User: The target is Transcription regulator AsnC/Lrp ligand binding domain-containing protein: MPVLAFIFIECTVGKAKDVAKKIAKISGVRISHAVTGAYDTIALIEAPDVNALGTTVVSKIQAVPGVLRTSTNVVVE
The starting antibody Fv, numbered sequentially along each chain, is: VH: QVQLQESGPGLVKPSQTLSLTCSFSGFSLSGYDMDVGWIRQPSGKGLEWLAHIDQLDDKYYNPSLKSRLTISKDTSKNQVSLKITSVTAADTAVYFCAHLKKLHFKFDYWGQGTLVTVSS VL: DIQMTQSTSSLSASVGDRVTITCRASQSISNELNWYQQKPGKAVKLLIYYAKKLQSGVPSRFSGSGSGTDYTLTISSLQQEDFATYFCQQGTNIPMTFGQGTKLEIK

The two are predicted to dock like this:
Amino acid sequence: MPVLAFIFIECTVGKAKDVAKKIAKISGVRISHAVTGAYDTIALIEAPDVNALGTTVVSKIQAVPGVLRTSTNVVVE
Amino acid sequence: QVQLQESGPGLVKPSQTLSLTCSFSGFSLSGYDMDVGWIRQPSGKGLEWLAHIDQLDDKYYNPSLKSRLTISKDTSKNQVSLKITSVTAADTAVYFCAHLKKLHFKFDYWGQGTLVTVSS
Amino acid sequence: DIQMTQSTSSLSASVGDRVTITCRASQSISNELNWYQQKPGKAVKLLIYYAKKLQSGVPSRFSGSGSGTDYTLTISSLQQEDFATYFCQQGTNIPMTFGQGTKLEIK
Repeated sequence: MPVLAFIFIECTVGKAKDVAKKIAKISGVRISHAVTGAYDTIALIEAPDVNALGTTVVSKIQAVPGVLRTSTNVVVE
Repeated sequence: QVQLQESGPGLVKPSQTLSLTCSFSGFSLSGYDMDVGWIRQPSGKGLEWLAHIDQLDDKYYNPSLKSRLTISKDTSKNQVSLKITSVTAADTAVYFCAHLKKLHFKFDYWGQGTLVTVSS
Repeated sequence: DIQMTQSTSSLSASVGDRVTITCRASQSISNELNWYQQKPGKAVKLLIYYAKKLQSGVPSRFSGSGSGTDYTLTISSLQQEDFATYFCQQGTNIPMTFGQGTKLEIK
């Protein structure tokens, strides 16, 4: 069963839009935008399972230049 | 049922702009997993992804043609359009529109295709 | 960009045969491999996604296998309606790329 998650992303100063664009090119990323507020970029991602969420999708997001921290919020509803 | 249909000019002269329209039913561009993309196939050759557009009006272009491509949508008409500027004979192909799922980047429903010939 | 190669451009077979079609990626694509069927005058049809998952409405005689860079589409018992051109496509990253196709012809 596919898994949905919101990824809240802190970015280095001035990198939020570039990070959002790079993330949007990864398979399973439904939404990726620079935002105002406590975080700099928010993504909605879909993965084929919980293992792929962590090892493939989230890991690829964390590897994008300018990403400082990520918070994975799995959709429960 | 999901259906897509391409509409195009058939014949375009070199250096002109090629305009294509995809009309679809059975889904809406307002859904988060409801992207529409364009793929082309020159005669006797393989398939080439050109562009796609998502529910938030974010646009994605094949880098090899990016400066020549413009994709847009009209959500109220369930239509997606593609323009290709400065066409040459190399742009002669069958053009398909297709529904694209962001998970796995799979094209799960396609139109029948429309032939566009670039000729003097 | 990830290049997809189908080394066989044309293949002849008879109804009832077991047929395999191969596809190679220029780098690992982590099972993000889709297979399509194209017949003249018809819409292209998705058969297999994520290397091994059967699309809804596709007969169970179609199956996918492989990992890393090497992937295979198998038709276990060829039917008359299966004569077509088959394409692989990587779905790991934009730009999405296709193999050049394998045409399956009646012997």

All structures and binding outcomes here are computed predictions, not measurements.

Light Glu32, in CDR-L1, hydrogen-bonds to target Ser27. Can the light p.Glu32Asp mutant out-bind the starting design?

Expert: Yes, it is predicted to, by a wide margin, and it becomes the parent sequence. Asp32 only grazes target Ser27, while heavy Tyr32 gains contact with target Arg30. A shorter acidic side chain may fit better, though these contacts do not explain so large a gain.

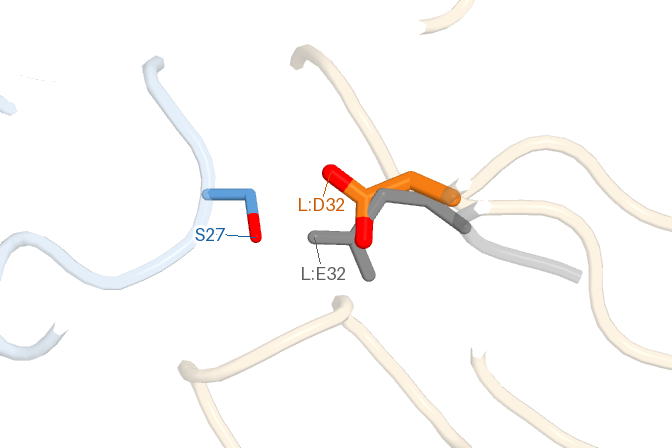
Light p.Glu32Asp beside target Ser27, with the old side chain gray, the new one orange and target residues blue. Throughout, dashed lines are the polar contacts of just the one model drawn; the text follows the consensus of the predictions, so the two can differ.

User: Heavy Phe105, in CDR-H3, lies against target Lys25, Ile26 and Ser27. How would binding shift with p.Phe105Arg?

Expert: It would likely weaken sharply. No reliable bound arrangement emerges, which suggests that a flexible, charged side chain cannot replace the ring's flat, nonpolar face.

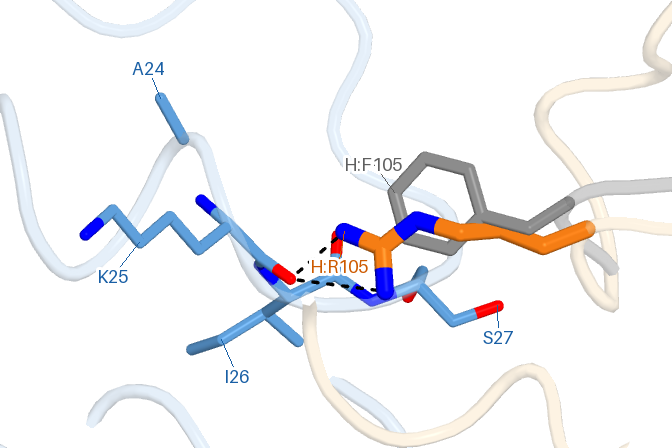
Heavy p.Phe105Arg with target Ala24 through Ser27.

User: Would heavy p.Phe105Met, replacing that same ring, make a stronger or a weaker candidate?

Expert: Much weaker, it seems. Again the modelled placement is uncertain. Methionine is nonpolar too, so the ring's size and shape probably matter beyond its hydrophobicity.

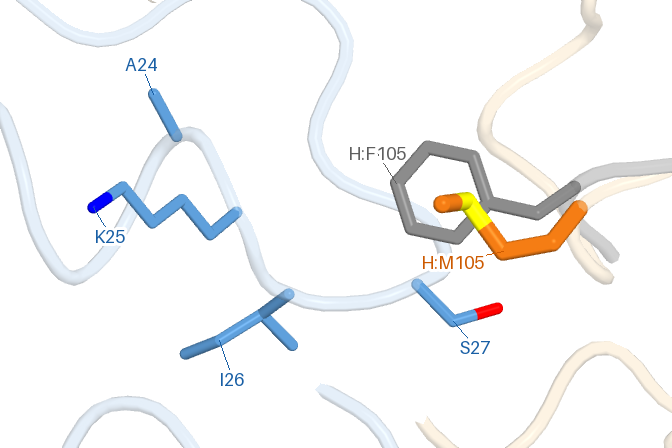
Heavy p.Phe105Met with target Ala24 through Ser27.

User: Heavy Leu103, also in CDR-H3, rests on target Glu46 and Ala47. Can p.Leu103Asp beat the parent sequence?

Expert: No, its predicted binding falls far short. There is no dependable geometry to inspect, but an acid beside target Glu46 would plausibly be repelled, besides giving up leucine's packing.

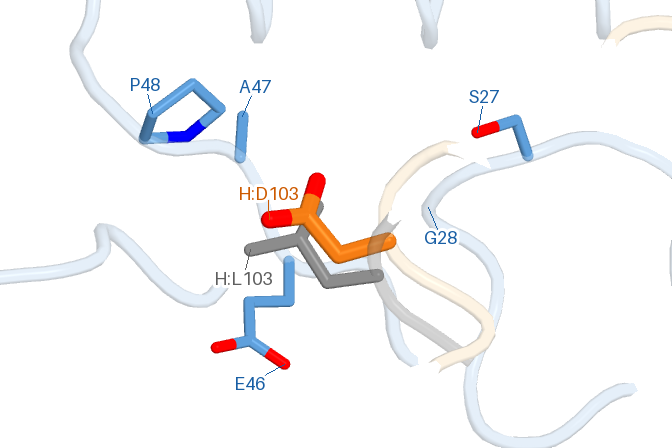
Heavy p.Leu103Asp near target Glu46, Ala47 and Pro48.

User: Light Thr92, in CDR-L3, shares a backbone hydrogen bond with target Ser27 and also hydrogen-bonds to target Lys60. What would p.Thr92Arg do to binding?

Expert: It would probably weaken it greatly. The backbone bond survives, but arginine lies against target Lys60 without the hydrogen bond. Repulsion between the two positive charges is the likely cost.

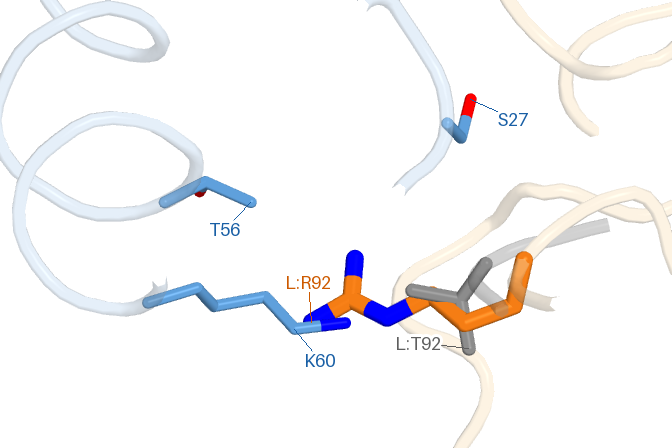
Light p.Thr92Arg with target Ser27, Thr56 and Lys60.

User: Heavy Tyr60, in CDR-H2, contacts Ala24 in a target helix. Is the p.Tyr60Val mutant a stronger or a weaker prospect?

Expert: Far weaker, by prediction, with no clear binding mode. Valine may be too short to reach the helix.

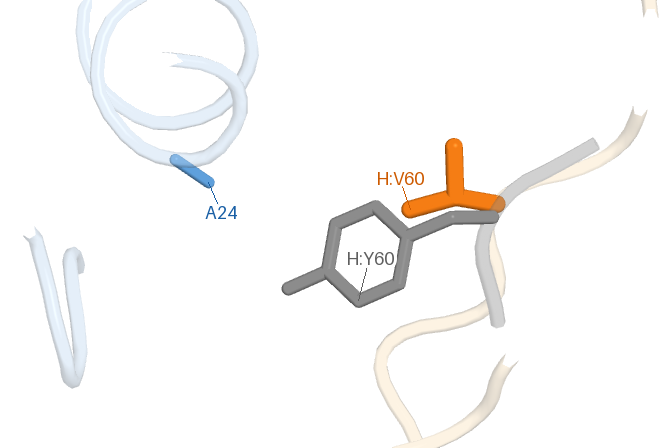
Heavy p.Tyr60Val with target Ala24.

User: Light Asn93, in CDR-L3, only brushes target Lys25, Ile26 and Lys60. Can p.Asn93Ile out-bind the parent sequence?

Expert: Yes, it is expected to, and the edit is carried forward. Ile93 settles against target Lys25. Lysine has a long hydrocarbon stem below its charge, which probably suits a nonpolar neighbour.

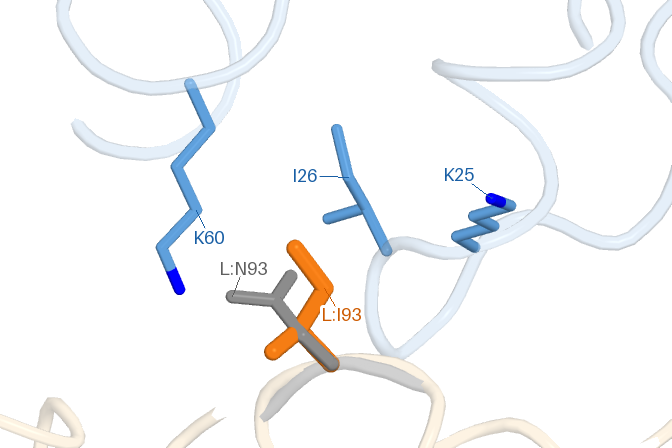
Light p.Asn93Ile with target Lys25, Ile26 and Lys60.

User: Light Tyr50, in CDR-L2, sits against target Pro48. How would binding respond to p.Tyr50Asp?

Expert: It would likely drop steeply. Asp50 keeps no consistent contact with the target, and heavy His104 also loses its packing against that proline. Aromatic rings pair well with proline, and this one may also help hold the histidine in place.

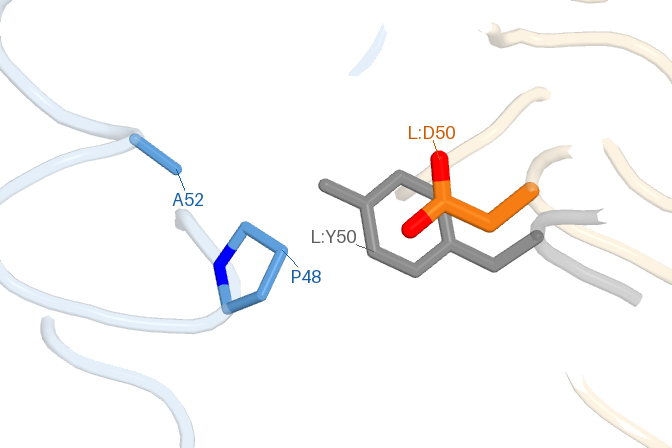
Light p.Tyr50Asp with target Pro48 and Ala52.

User: Heavy Leu103 now touches target Gly28 as well as Glu46 and Ala47. Would p.Leu103Thr be stronger or weaker?

Expert: Much weaker, the predictions suggest. Thr103 touches and hydrogen-bonds to target Glu46, and heavy Lys102 gains a hydrogen bond to the backbone of target Arg30, but position 103 no longer packs against target Gly28 or Ala47. Together with the aspartate mutant, this implies that leucine's nonpolar bulk is worth more here than added polar bonds.

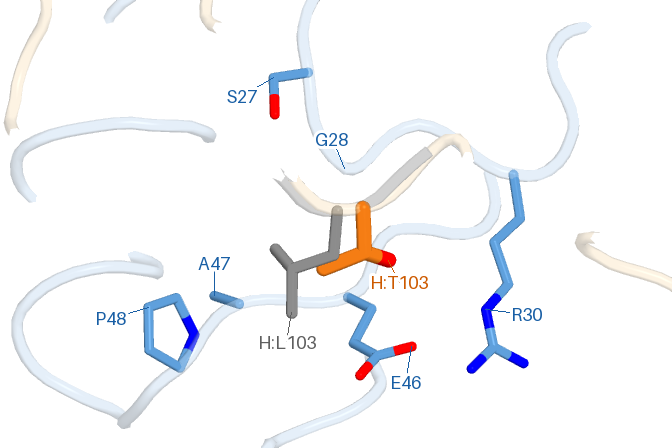
Heavy p.Leu103Thr near target Gly28, Arg30, Glu46 and Ala47.

User: Heavy Tyr60 still meets target Ala24. Can p.Tyr60Val come out ahead now that the parent sequence carries light Ile93?

Expert: No, its computed binding again falls well short. Val60 makes no lasting contact with the target, supporting the idea that this position needs tyrosine's reach.

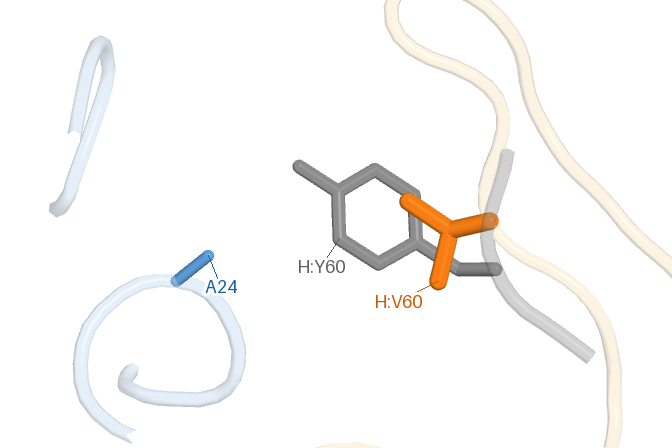
Heavy p.Tyr60Val with target Ala24.

User: Light Gly91, in CDR-L3, hydrogen-bonds through its backbone to target Ser27. How would binding change with p.Gly91Ser?

Expert: It would probably weaken a great deal. The prediction leaves the bound geometry unresolved. Glycine may allow a backbone shape or a close approach that even a small side chain disrupts.

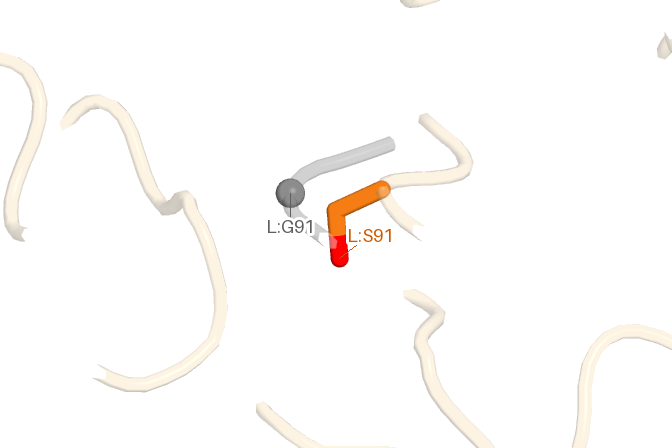
Light p.Gly91Ser, with no target residue near enough to be drawn.

User: Light Asp32 makes glancing contact with target Ser27 and Lys60. Does p.Asp32Ser give a stronger or a weaker candidate?

Expert: A far weaker one in the modelling. Ser32 retains only a faint touch on target Ser27. The negative charge probably matters, attracting target Lys60 even without close contact.

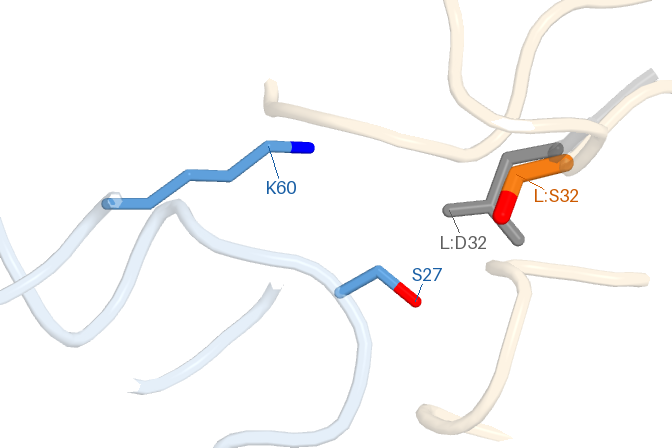
Light p.Asp32Ser with target Ser27 and Lys60.

User: Can light p.Asp32Leu, replacing the same aspartate, out-bind the parent sequence?

Expert: No, it is predicted to trail far behind. Leu32 merely skims target Ser27, Thr56 and Lys60. Heavy Leu103 gains contact with target Pro2, but heavy His104 loses target Pro48, and light Thr92 loses its hydrogen bond to target Lys60. With glutamate, serine and leucine all behind aspartate, the position appears to need both a short side chain and a negative charge.

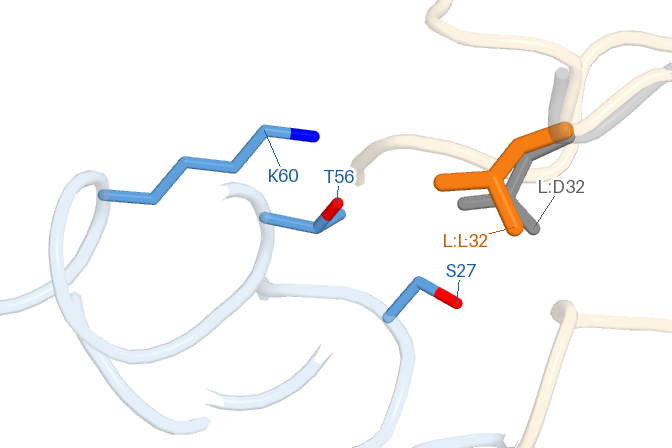
Light p.Asp32Leu with target Ser27, Thr56 and Lys60.

User: Light Ser30, in CDR-L1, scarcely reaches target Lys60. How would binding shift with p.Ser30Tyr?

Expert: It would probably strengthen, and this mutant becomes the parent sequence. Tyr30 lies across the target's helical residues Thr55, Ser59 and Lys60. Light Asp32 now forms a salt bridge with that lysine, and light Ile93 adds contact with target Ile26. The ring likely helps by covering more surface, perhaps also steadying the lysine.

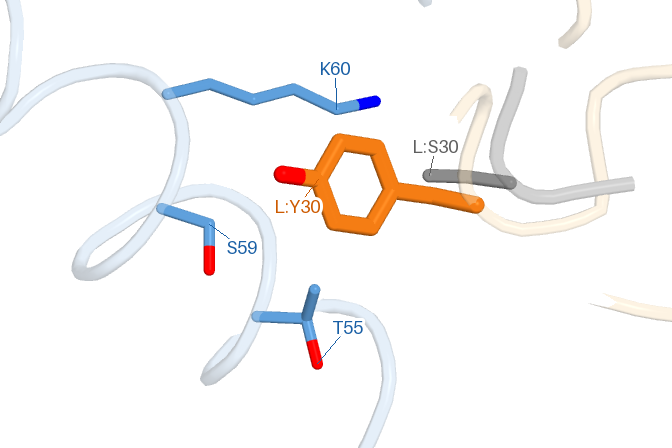
Light p.Ser30Tyr with target Thr55, Ser59 and Lys60.

User: Heavy His104, in CDR-H3, makes a backbone hydrogen bond to target Ser27 and leans on target Pro48. Would p.His104Tyr be stronger or weaker?

Expert: Neither; predicted binding is about equal, so histidine stays. Tyr104 keeps the proline contact but loses the hydrogen bond. Heavy Leu103 gains target Pro2 and Pro48, while light Thr92 trades its hydrogen bond to target Lys60 for packing. The gains and losses may cancel.

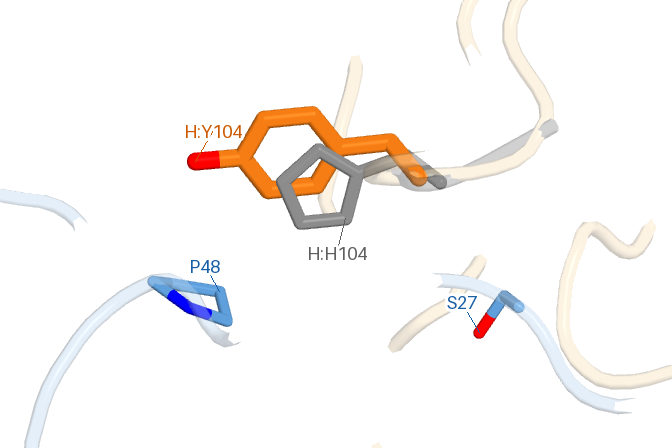
Heavy p.His104Tyr with target Ser27 and Pro48.

User: Light Thr92 still bonds to the backbone of target Ser27 and to target Lys60. Can p.Thr92Asp outdo the parent sequence?

Expert: No, it roughly ties in the predictions and is not kept. Asp92 preserves the backbone bond and forms a salt bridge with target Lys60, but light Asp32 loses its own bridge, and light Ile93 loses target Ile26. The lysine seems simply to change partners.

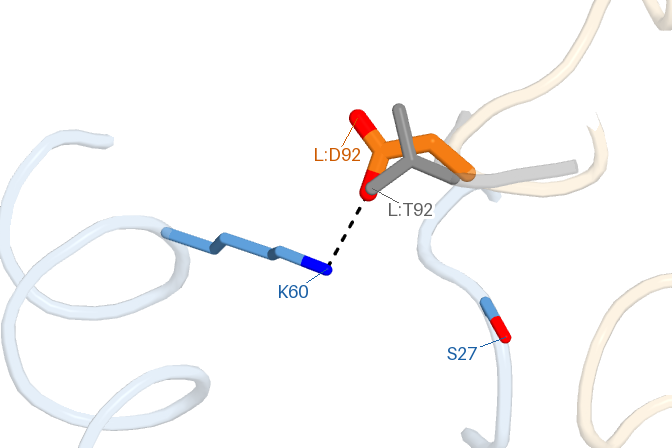
Light p.Thr92Asp with target Ser27 and Lys60.

User: Heavy Tyr32, in CDR-H1, rests against target Arg30 and hydrogen-bonds to it. How would p.Tyr32Arg affect binding?

Expert: Binding would probably not shift much, so the parent sequence stands. Arg32 finds no stable partner on the target, while light Thr92 gains a backbone hydrogen bond to target Ser27. Either the tyrosine's contacts contribute little, or the new bond may offset their loss.

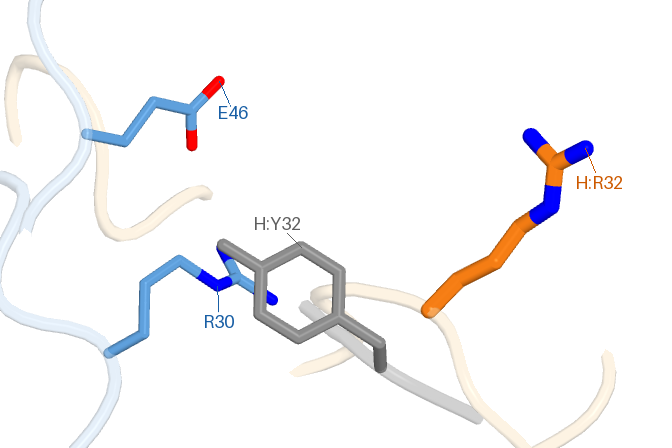
Heavy p.Tyr32Arg with target Arg30 and Glu46.

User: Which design ranks best overall, and what does this target want from a binder?

Expert: The best carries light p.Ser30Tyr, p.Glu32Asp and p.Asn93Ile, and is predicted to bind far better than the start, with a confidently modelled interface. Its sequence is: VH: QVQLQESGPGLVKPSQTLSLTCSFSGFSLSGYDMDVGWIRQPSGKGLEWLAHIDQLDDKYYNPSLKSRLTISKDTSKNQVSLKITSVTAADTAVYFCAHLKKLHFKFDYWGQGTLVTVSS VL: DIQMTQSTSSLSASVGDRVTITCRASQSIYNDLNWYQQKPGKAVKLLIYYAKKLQSGVPSRFSGSGSGTDYTLTISSLQQEDFATYFCQQGTIIPMTFGQGTKLEIK

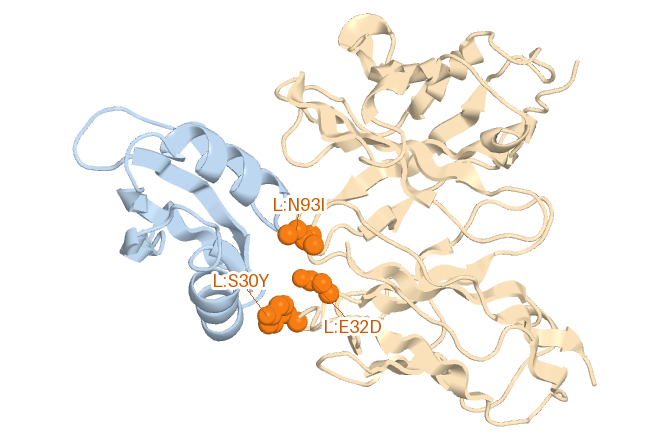
The whole final complex, with the target pale blue, the binder pale orange and side chains that differ from the start as orange spheres.

The predictions favor backbone hydrogen bonds to the target's Lys25 to Gly28 stretch, supplied by light Gly91, Thr92 and Ile94 and heavy Lys102 and His104. Around these they favor large nonpolar or aromatic side chains: heavy Phe105 and light Ile93 on target Lys25 and Ile26, heavy Leu103 on target Glu46 and Ala47, and light Tyr50 on target Pro48. Target Lys60 is best met by a ring at light 30 and a short acid at light 32; a second acid at light 92 brings no clear gain. Heavy 104 tolerates tyrosine, and heavy 32 tolerates arginine.

They argue against a positive charge at light 92, an uncharged residue at light 32, a side chain at light 91, small polar residues at heavy 103, and losing the rings at heavy 105 or light 50. They also prefer tyrosine to valine at heavy 60, although its contact with target Ala24 is not evident in the final complex.